# Substitutions in a nanobody designed against an LprI-like domain

The target is a lysozyme inhibitor LprI-like N-terminal domain-containing protein from Synechococcales.

Target sequence: MLICRDAELTALDGELRAAFRRLQNDASFTEAQREALVEDQRRWVESMDQCWRAQERMRDCVKRSQRRRLQHLQTWEAVSPVKP

Starting nanobody (VHH), numbered sequentially along the chain: EVQLVESGGGVVQPGRSLRLSCAASGFTLQNYYMHWVRQAPGKGLEWIGNINFSGNTYYNPSLKSLVTISRDDSTNTLYLQMNSLRAEDTAIYYCARDDPYIFGFSVIYPGFAYWGKGTLVTVSS

Folding the sequences together gives this model.
Amino acid sequence: MLICRDAELTALDGELRAAFRRLQNDASFTEAQREALVEDQRRWVESMDQCWRAQERMRDCVKRSQRRRLQHLQTWEAVSPVKP
Amino acid sequence: EVQLVESGGGVVQPGRSLRLSCAASGFTLQNYYMHWVRQAPGKGLEWIGNINFSGNTYYNPSLKSLVTISRDDSTNTLYLQMNSLRAEDTAIYYCARDDPYIFGFSVIYPGFAYWGKGTLVTVSS
Repeated sequence: MLICRDAELTALDGELRAAFRRLQNDASFTEAQREALVEDQRRWVESMDQCWRAQERMRDCVKRSQRRRLQHLQTWEAVSPVKP
Repeated sequence: EVQLVESGGGVVQPGRSLRLSCAASGFTLQNYYMHWVRQAPGKGLEWIGNINFSGNTYYNPSLKSLVTISRDDSTNTLYLQMNSLRAEDTAIYYCARDDPYIFGFSVIYPGFAYWGKGTLVTVSS
């Protein structure tokens, strides 16, 4: 269990929060696009639950998932004009 | 206003079971990851477990066999069932809410946005 701070994961968390907030507040999104963003974020958050089961590899699991998610959010407009 | 009120604590004998409640108001529990944490006298915070949007739970491995987290969406109440209580389980127990759109957990437990005032559980003969 990770109780103490991890500087790298804390920094990634901050970057993810900023990236998501920027998209959530983007005035050019339709309501449907905003709902799709929120739903996708919820799915990603739940997918992170797998990392809690990783035990010794939990830190690496979280870091890899956070980095992948950050890249996905940073390119969101380019790849997600309408989501099913 | 967001409020979390824990209850159900008290003095119990070793080996007994106890169920704690966390009444939530100002928000719908199922839209947030909810956590239980505890703090024994003179010690730091210990994470017990959480419950996600879908009602699935994950527990601190050292406590997994002793605790169960559940949620009643109709009463907006979170529960912590504790079994086989020991003296080292003496602590103030808190429920805590995570942000709904960022992370439902993390390696950053002190960052929970909202906490209850806690309920004291004392395990003593």

All structures and effects on binding described here are computed rather than measured, and may be in error.

## Side chains across the three CDRs

The first variant, Phe53Met/Tyr109Arg, alters the binder's CDR2 and CDR3 and is disfavored by the calculation relative to the starting design. Neither sequence has a reliably modelled position on the target, so contacts cannot explain the difference. Two aromatic rings give way to flexible side chains, one of them charged, and the two effects cannot be separated. The starting design remains the parent sequence, meaning the best so far, from which each variant is made and against which it is judged.

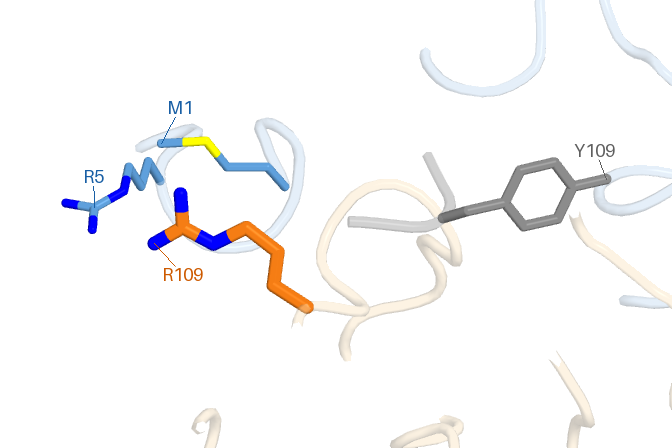
Tyr109Arg near target Met1 and Arg5, with the old binder laid onto the new pose, the old side chain gray, the new one orange and target residues blue. Each close-up shows one of several predicted models, with close polar atoms joined by dashes; a bond that most other predictions lack is treated as absent in the text.

Tyr33Ile, in CDR1, is predicted to destabilize the complex. Isoleucine is hydrophobic but offers neither the flat ring nor the hydroxyl of tyrosine. Either loss could matter, although the binding geometry is too uncertain to say which.

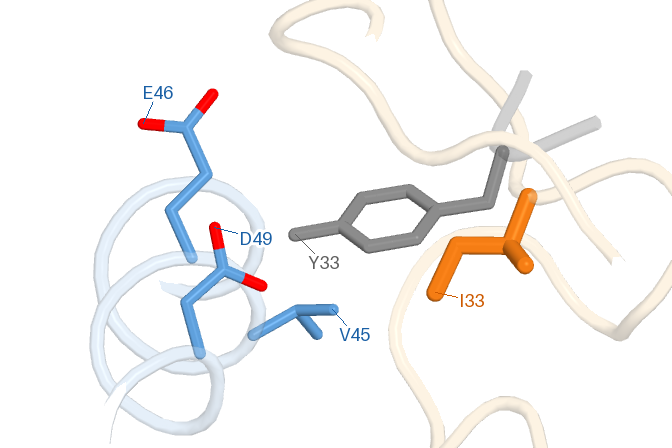
Tyr33Ile with target Val45, Glu46 and Asp49.

The calculation is essentially indifferent to Phe53Trp in CDR2, and the parent sequence keeps phenylalanine. A larger aromatic side chain appears to be tolerated, but the binder's placement stays unresolved.

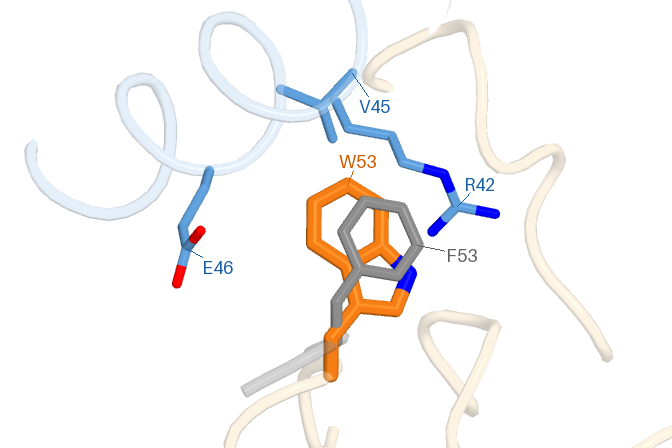
Phe53Trp beside target Arg42, Val45 and Glu46.

At the same position, Phe53Gln is disfavored by the calculation. There are no dependable contacts to compare, but the contrast with tryptophan suggests that an aromatic surface suits this site better than a polar amide does.

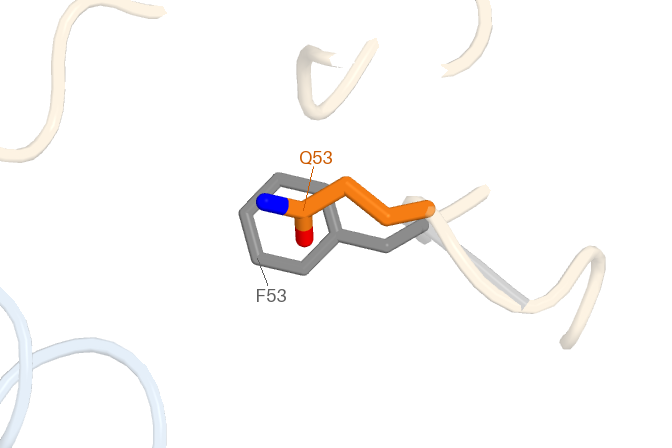
Phe53Gln, with the old binder laid onto the new pose and no target residue close enough to draw.

Phe105Leu, in CDR3, leaves the predicted stability about the same and is not carried forward. Leucine preserves hydrophobic character with less bulk and no ring, and the variant still lacks a well-defined binding mode.

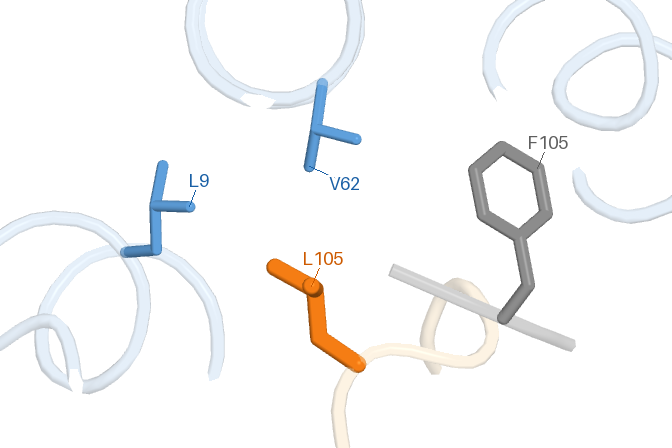
Phe105Leu near target Leu9 and Val62, with the old binder superposed on the new pose.

Removing that side chain altogether with Phe105Gly makes no appreciable difference to the calculation, so Phe105 stays. The ring seems to add little in this parent sequence. Because neither model is reliably docked, this says little about its value in a well-formed interface.

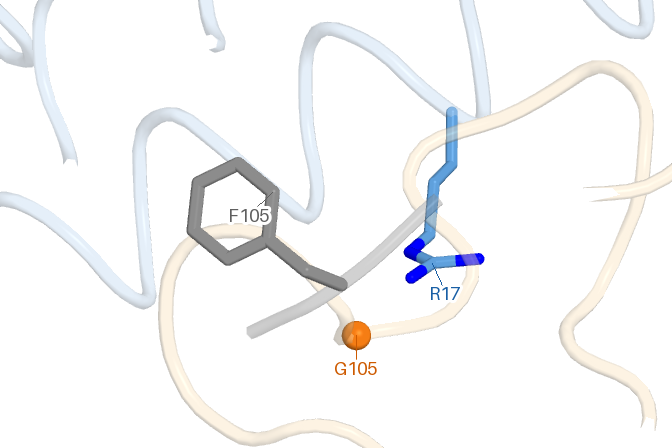
Phe105Gly near target Arg17, with the old binder superposed on the new pose.

The CDR2 substitution Asn52Arg is predicted to destabilize the complex. A short, neutral amide becomes a long, positively charged side chain. Size or charge may be responsible, but the models are too uncertain to identify a conflict.

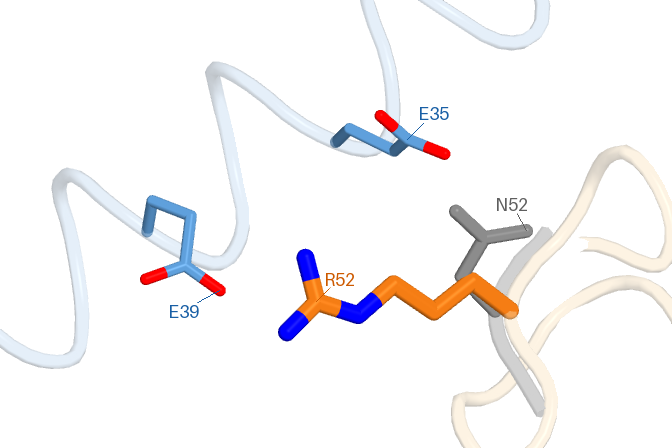
Asn52Arg near target Glu35 and Glu39, with the old binder laid onto the new pose.

In CDR1, Tyr33Lys is disfavored by the calculation. Lysine replaces a rigid ring with a flexible chain ending in a positive charge, and no trustworthy contacts are available to account for the result.

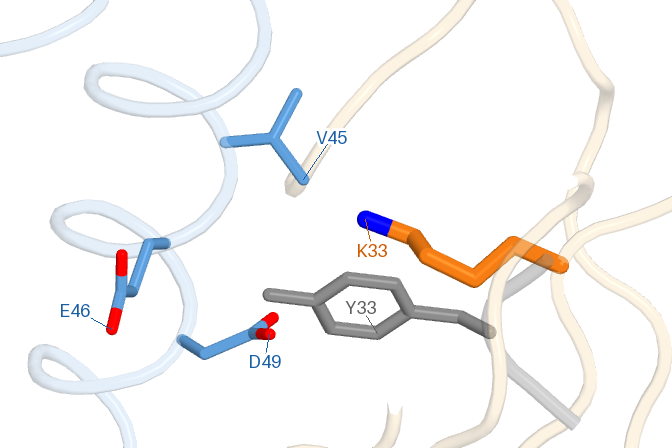
Tyr33Lys with target Val45, Glu46 and Asp49.

Tyr33Gln is predicted to destabilize the complex, again without a settled binding geometry. Hydrophobic, cationic and neutral polar replacements all fall below tyrosine, which suggests that binder position 33 benefits from the ring, its hydroxyl or both.

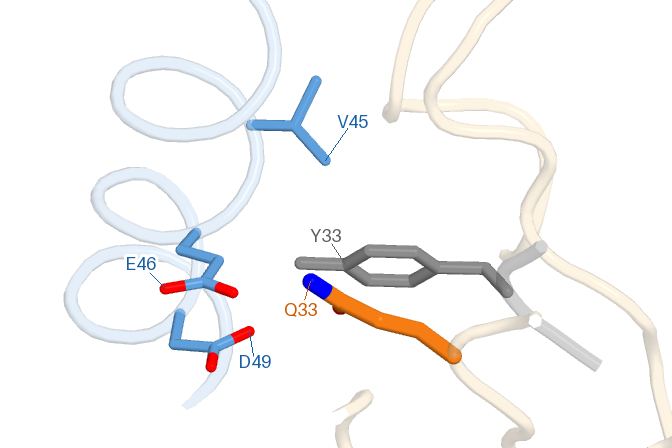
Tyr33Gln with target Val45, Glu46 and Asp49.

With Ser54Arg in CDR2, predicted stability is about unchanged. Arginine could in principle pair with an acidic target residue, but the binder's orientation is too doubtful to establish such a pairing. The parent sequence is still the starting design.

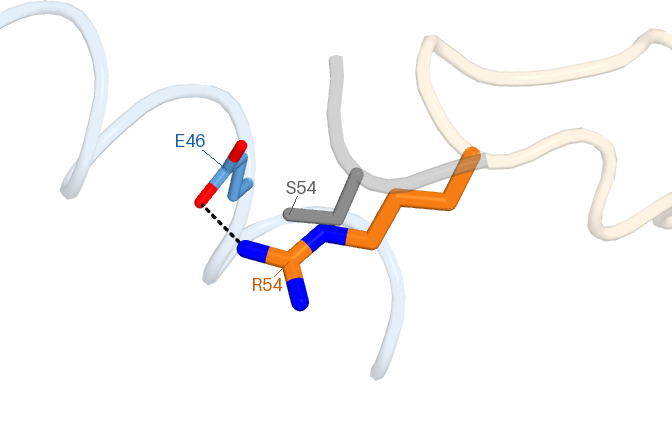
Ser54Arg beside target Glu46.

## The CDR3 loop and its target neighbors

Pro110Gly, in CDR3, is strongly favored by the calculation and gives the new parent sequence. The binder now adopts a credible position on the target, with the backbone of Gly110 hydrogen-bonded to Arg5 in the target's N-terminal loop. Proline restricts backbone rotation and has no amide hydrogen, whereas glycine has that hydrogen and can reach many more conformations. Since glycine adds no side-chain surface, the gain plausibly comes from letting CDR3 take a shape that fits against this loop.

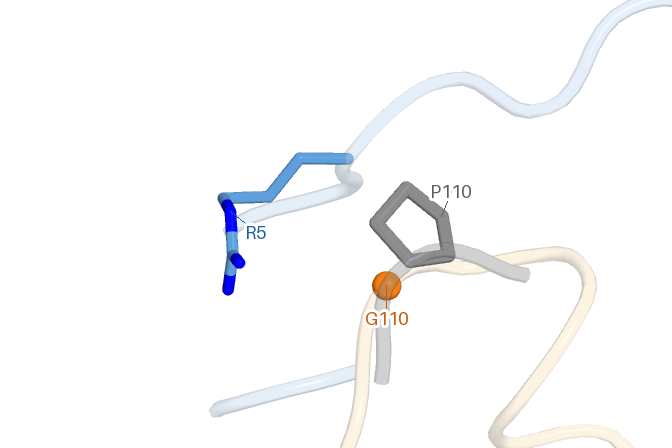
Pro110Gly beside target Arg5, with the old binder laid onto the new pose.

Two residues away, Ile108Tyr is predicted to destabilize the complex greatly, and the parent sequence is retained. Binder Ile108 rests against target Met1 and Trp52, whereas the tyrosine makes no persistent contact with the target. Its neighbor in the binder, Tyr109, also loses a main-chain hydrogen bond with target Asp6 and its packing against target Asp6 and Val62. In this sequence context, the longer, rigid side chain apparently fails to settle and disturbs the adjacent part of CDR3.

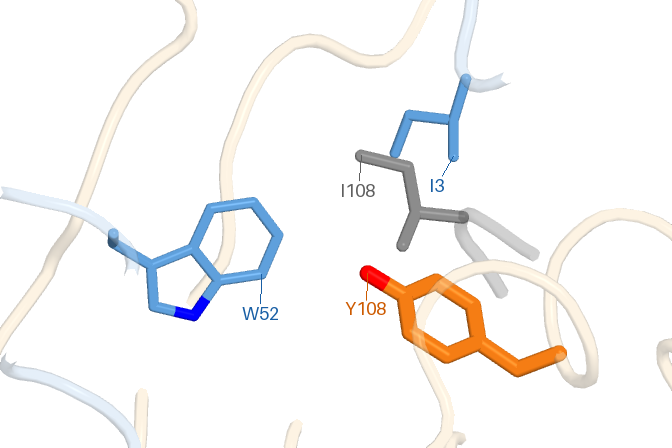
Ile108Tyr near target Ile3 and Trp52, with the old binder superposed on the new pose.

Asp99Pro, near the start of CDR3, is predicted to stabilize the complex and joins Pro110Gly in the parent sequence. The aspartate lies against Arg17, on a target helix, and forms a salt bridge with it, while proline only grazes that residue. Elsewhere, the backbone of binder Ser54 gains a hydrogen bond to target Glu46, and binder Asn50 loses its packing against target Trp52. These contacts alone do not readily explain an improvement. One possibility is that proline holds this end of the loop in a useful conformation, outweighing a salt bridge whose charges may be nearly as well satisfied by water.

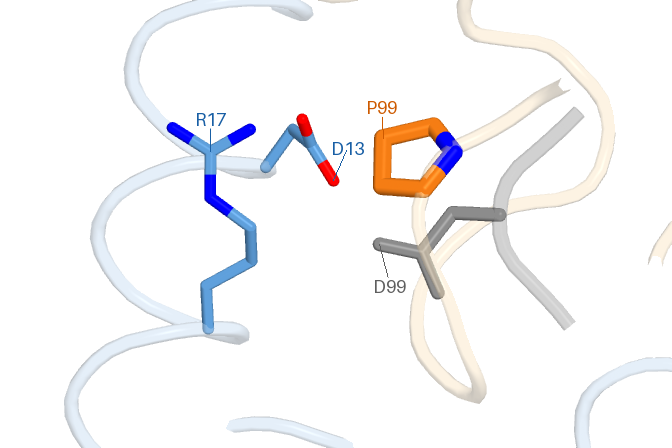
Asp99Pro with target Asp13 and Arg17.

The double CDR3 substitution Ile102Gly/Ile108Tyr is favored by the calculation, and both changes are carried forward. Binder Ile102 packs against target Leu16, Arg17 and Phe20, whereas glycine makes only glancing contact with target Asp13, Arg17, Trp44 and Val45. Binder Tyr108 keeps the isoleucine's contacts with target Met1 and Trp52 and extends them to Cys4 and Met58. It also hydrogen-bonds to the backbone of target Leu2 and pairs its main chain with that of target Cys4.

The rest of the interface adjusts as well. Binder Tyr58 trades packing against target Asp49 for a hydrogen bond to the backbone of target Trp52. Binder Pro61 and Pro99 settle against target Met1 and Arg17, respectively, while binder Tyr101 no longer packs against target Arg42. Tyrosine at position 108 thus behaves very differently from before, perhaps because a reshaped CDR3 lets its ring fit. Both Pro99 and Gly102 are new since the single Ile108Tyr variant, however, and Ile102Gly is not examined alone, so no one substitution can take the credit.

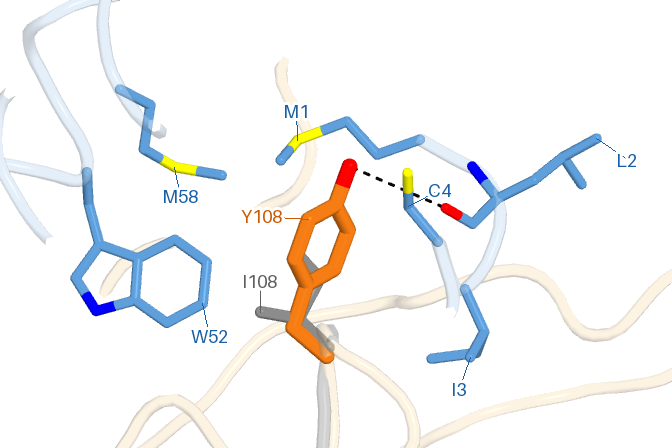
Ile108Tyr in the Ile102Gly/Ile108Tyr variant, with target Met1, Leu2, Ile3, Cys4, Trp52 and Met58.

## The helical surface around target Glu46 and Asp13

Ser54Gly, in CDR2, is strongly disfavored by the calculation and is not kept. Serine hydrogen-bonds to target Glu46 through both its backbone and its hydroxyl, while glycine has no lasting target contact. Binder Tyr33 also loses its hydrogen bond to the backbone of target Val45 and its packing against target Val45 and Asp49. Binder Tyr58 gains packing and a hydrogen bond with target Asp49, and the backbone of binder Pro100 bonds to target Arg17, but these do not compensate. Serine may therefore help hold both CDR2 and CDR1 against this helix. That role would depend on an established interface, which the earlier, neutral Ser54Arg variant lacks.

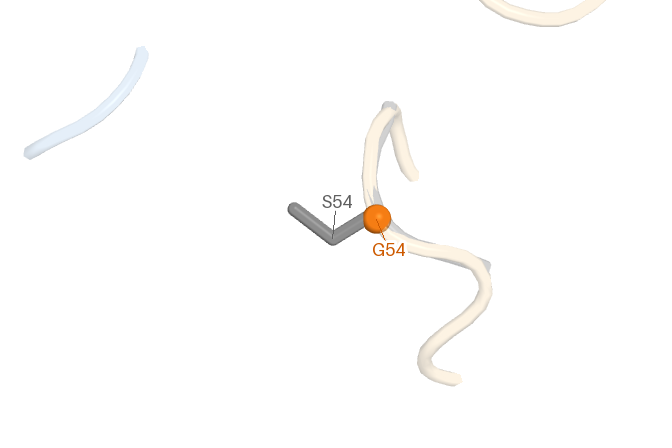
Ser54Gly, with the old binder laid onto the new pose and no target residue near enough to be shown.

Phe103Tyr, in CDR3, is predicted to destabilize the complex severely, leaving the parent sequence as it is. Phenylalanine nestles among target Asp13, Trp44, Met48, Val62 and Gln66, with its backbone hydrogen-bonded to Asp13. Tyrosine makes side-chain hydrogen bonds to target Asp13 and Gln66 and packs against target Trp44, Val45, Met48 and Gln66, but loses the backbone bond and the packing against Asp13 and Val62. Binder Tyr33 again loses its hold on target Val45 and its packing against target Asp49.

These losses are not offset by new packing of binder Tyr58 and Tyr101 against target Asp49 and Arg42, respectively, or by a hydrogen bond from binder Asn60 to the backbone of target Met1. A reasonable inference is that accommodating the hydroxyl shifts the ring within a largely nonpolar site, at a cost that extends to CDR1.

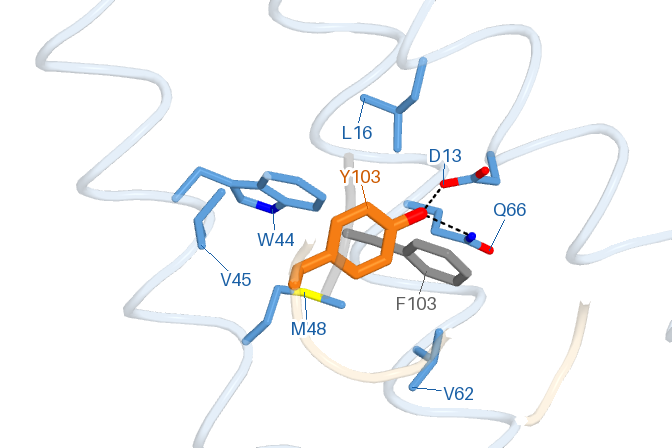
Phe103Tyr among target Asp13, Leu16, Trp44, Val45, Met48, Val62 and Gln66.

## The interface as a whole

The best design overall carries Asp99Pro/Ile102Gly/Ile108Tyr/Pro110Gly. The calculation strongly favors it over the starting design and models its interface with confidence.

Final sequence: EVQLVESGGGVVQPGRSLRLSCAASGFTLQNYYMHWVRQAPGKGLEWIGNINFSGNTYYNPSLKSLVTISRDDSTNTLYLQMNSLRAEDTAIYYCARDPPYGFGFSVYYGGFAYWGKGTLVTVSS

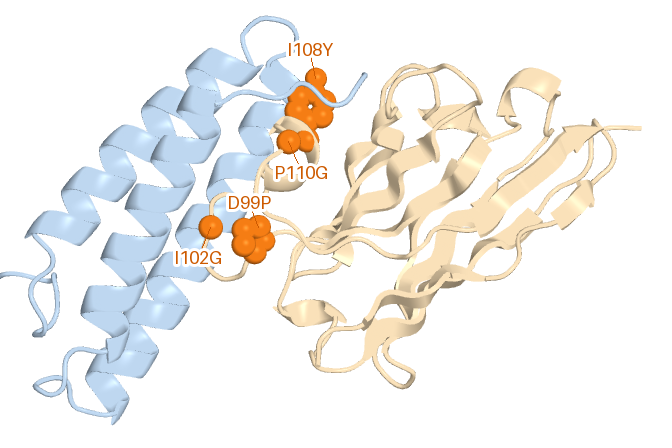
The final complex, with the target pale blue, the binder pale orange and the side chains that differ from the start shown as orange spheres.

Against the target's helices, the predictions favor a binder with an aromatic CDR3. Binder Phe103 occupies the site lined by target Trp44, Met48 and Val62, and does better without a hydroxyl. Binder Tyr101 covers target Phe20, Val38 and Gln41, while binder Phe105 lies against target Met48, Cys51, Trp52, Met58 and Val62. The case for these last two rings rests on modelled contacts alone.

Along the target's N-terminal loop, the favored design relies heavily on backbone hydrogen bonds. Binder Tyr108, Tyr109 and Gly110 bond to target Cys4, Asp6 and Arg5, respectively, and binder framework residues Leu45 and Trp47 pair with target Ile3 and Met1. Loop shape appears to matter, since glycine is strongly preferred to proline at binder position 110, yet proline is preferred to aspartate at 99. Tyrosine at 108 appears in a favored variant only alongside Pro99 and Gly102.

Around target Val45, Glu46 and Asp49, the predictions favor aromatic rings combined with small hydrogen-bonding side chains. Binder Tyr33 both packs and hydrogen-bonds there, and binder Phe53 lies across target Arg42, Val45 and Glu46. Binder Asn52 and Ser54 bond to target Asp49 and Glu46, respectively. The calculations argue against replacing binder Tyr33 with a nonaromatic residue, and against glutamine at 53, arginine at 52, glycine at 54, tyrosine at 103 and proline at 110.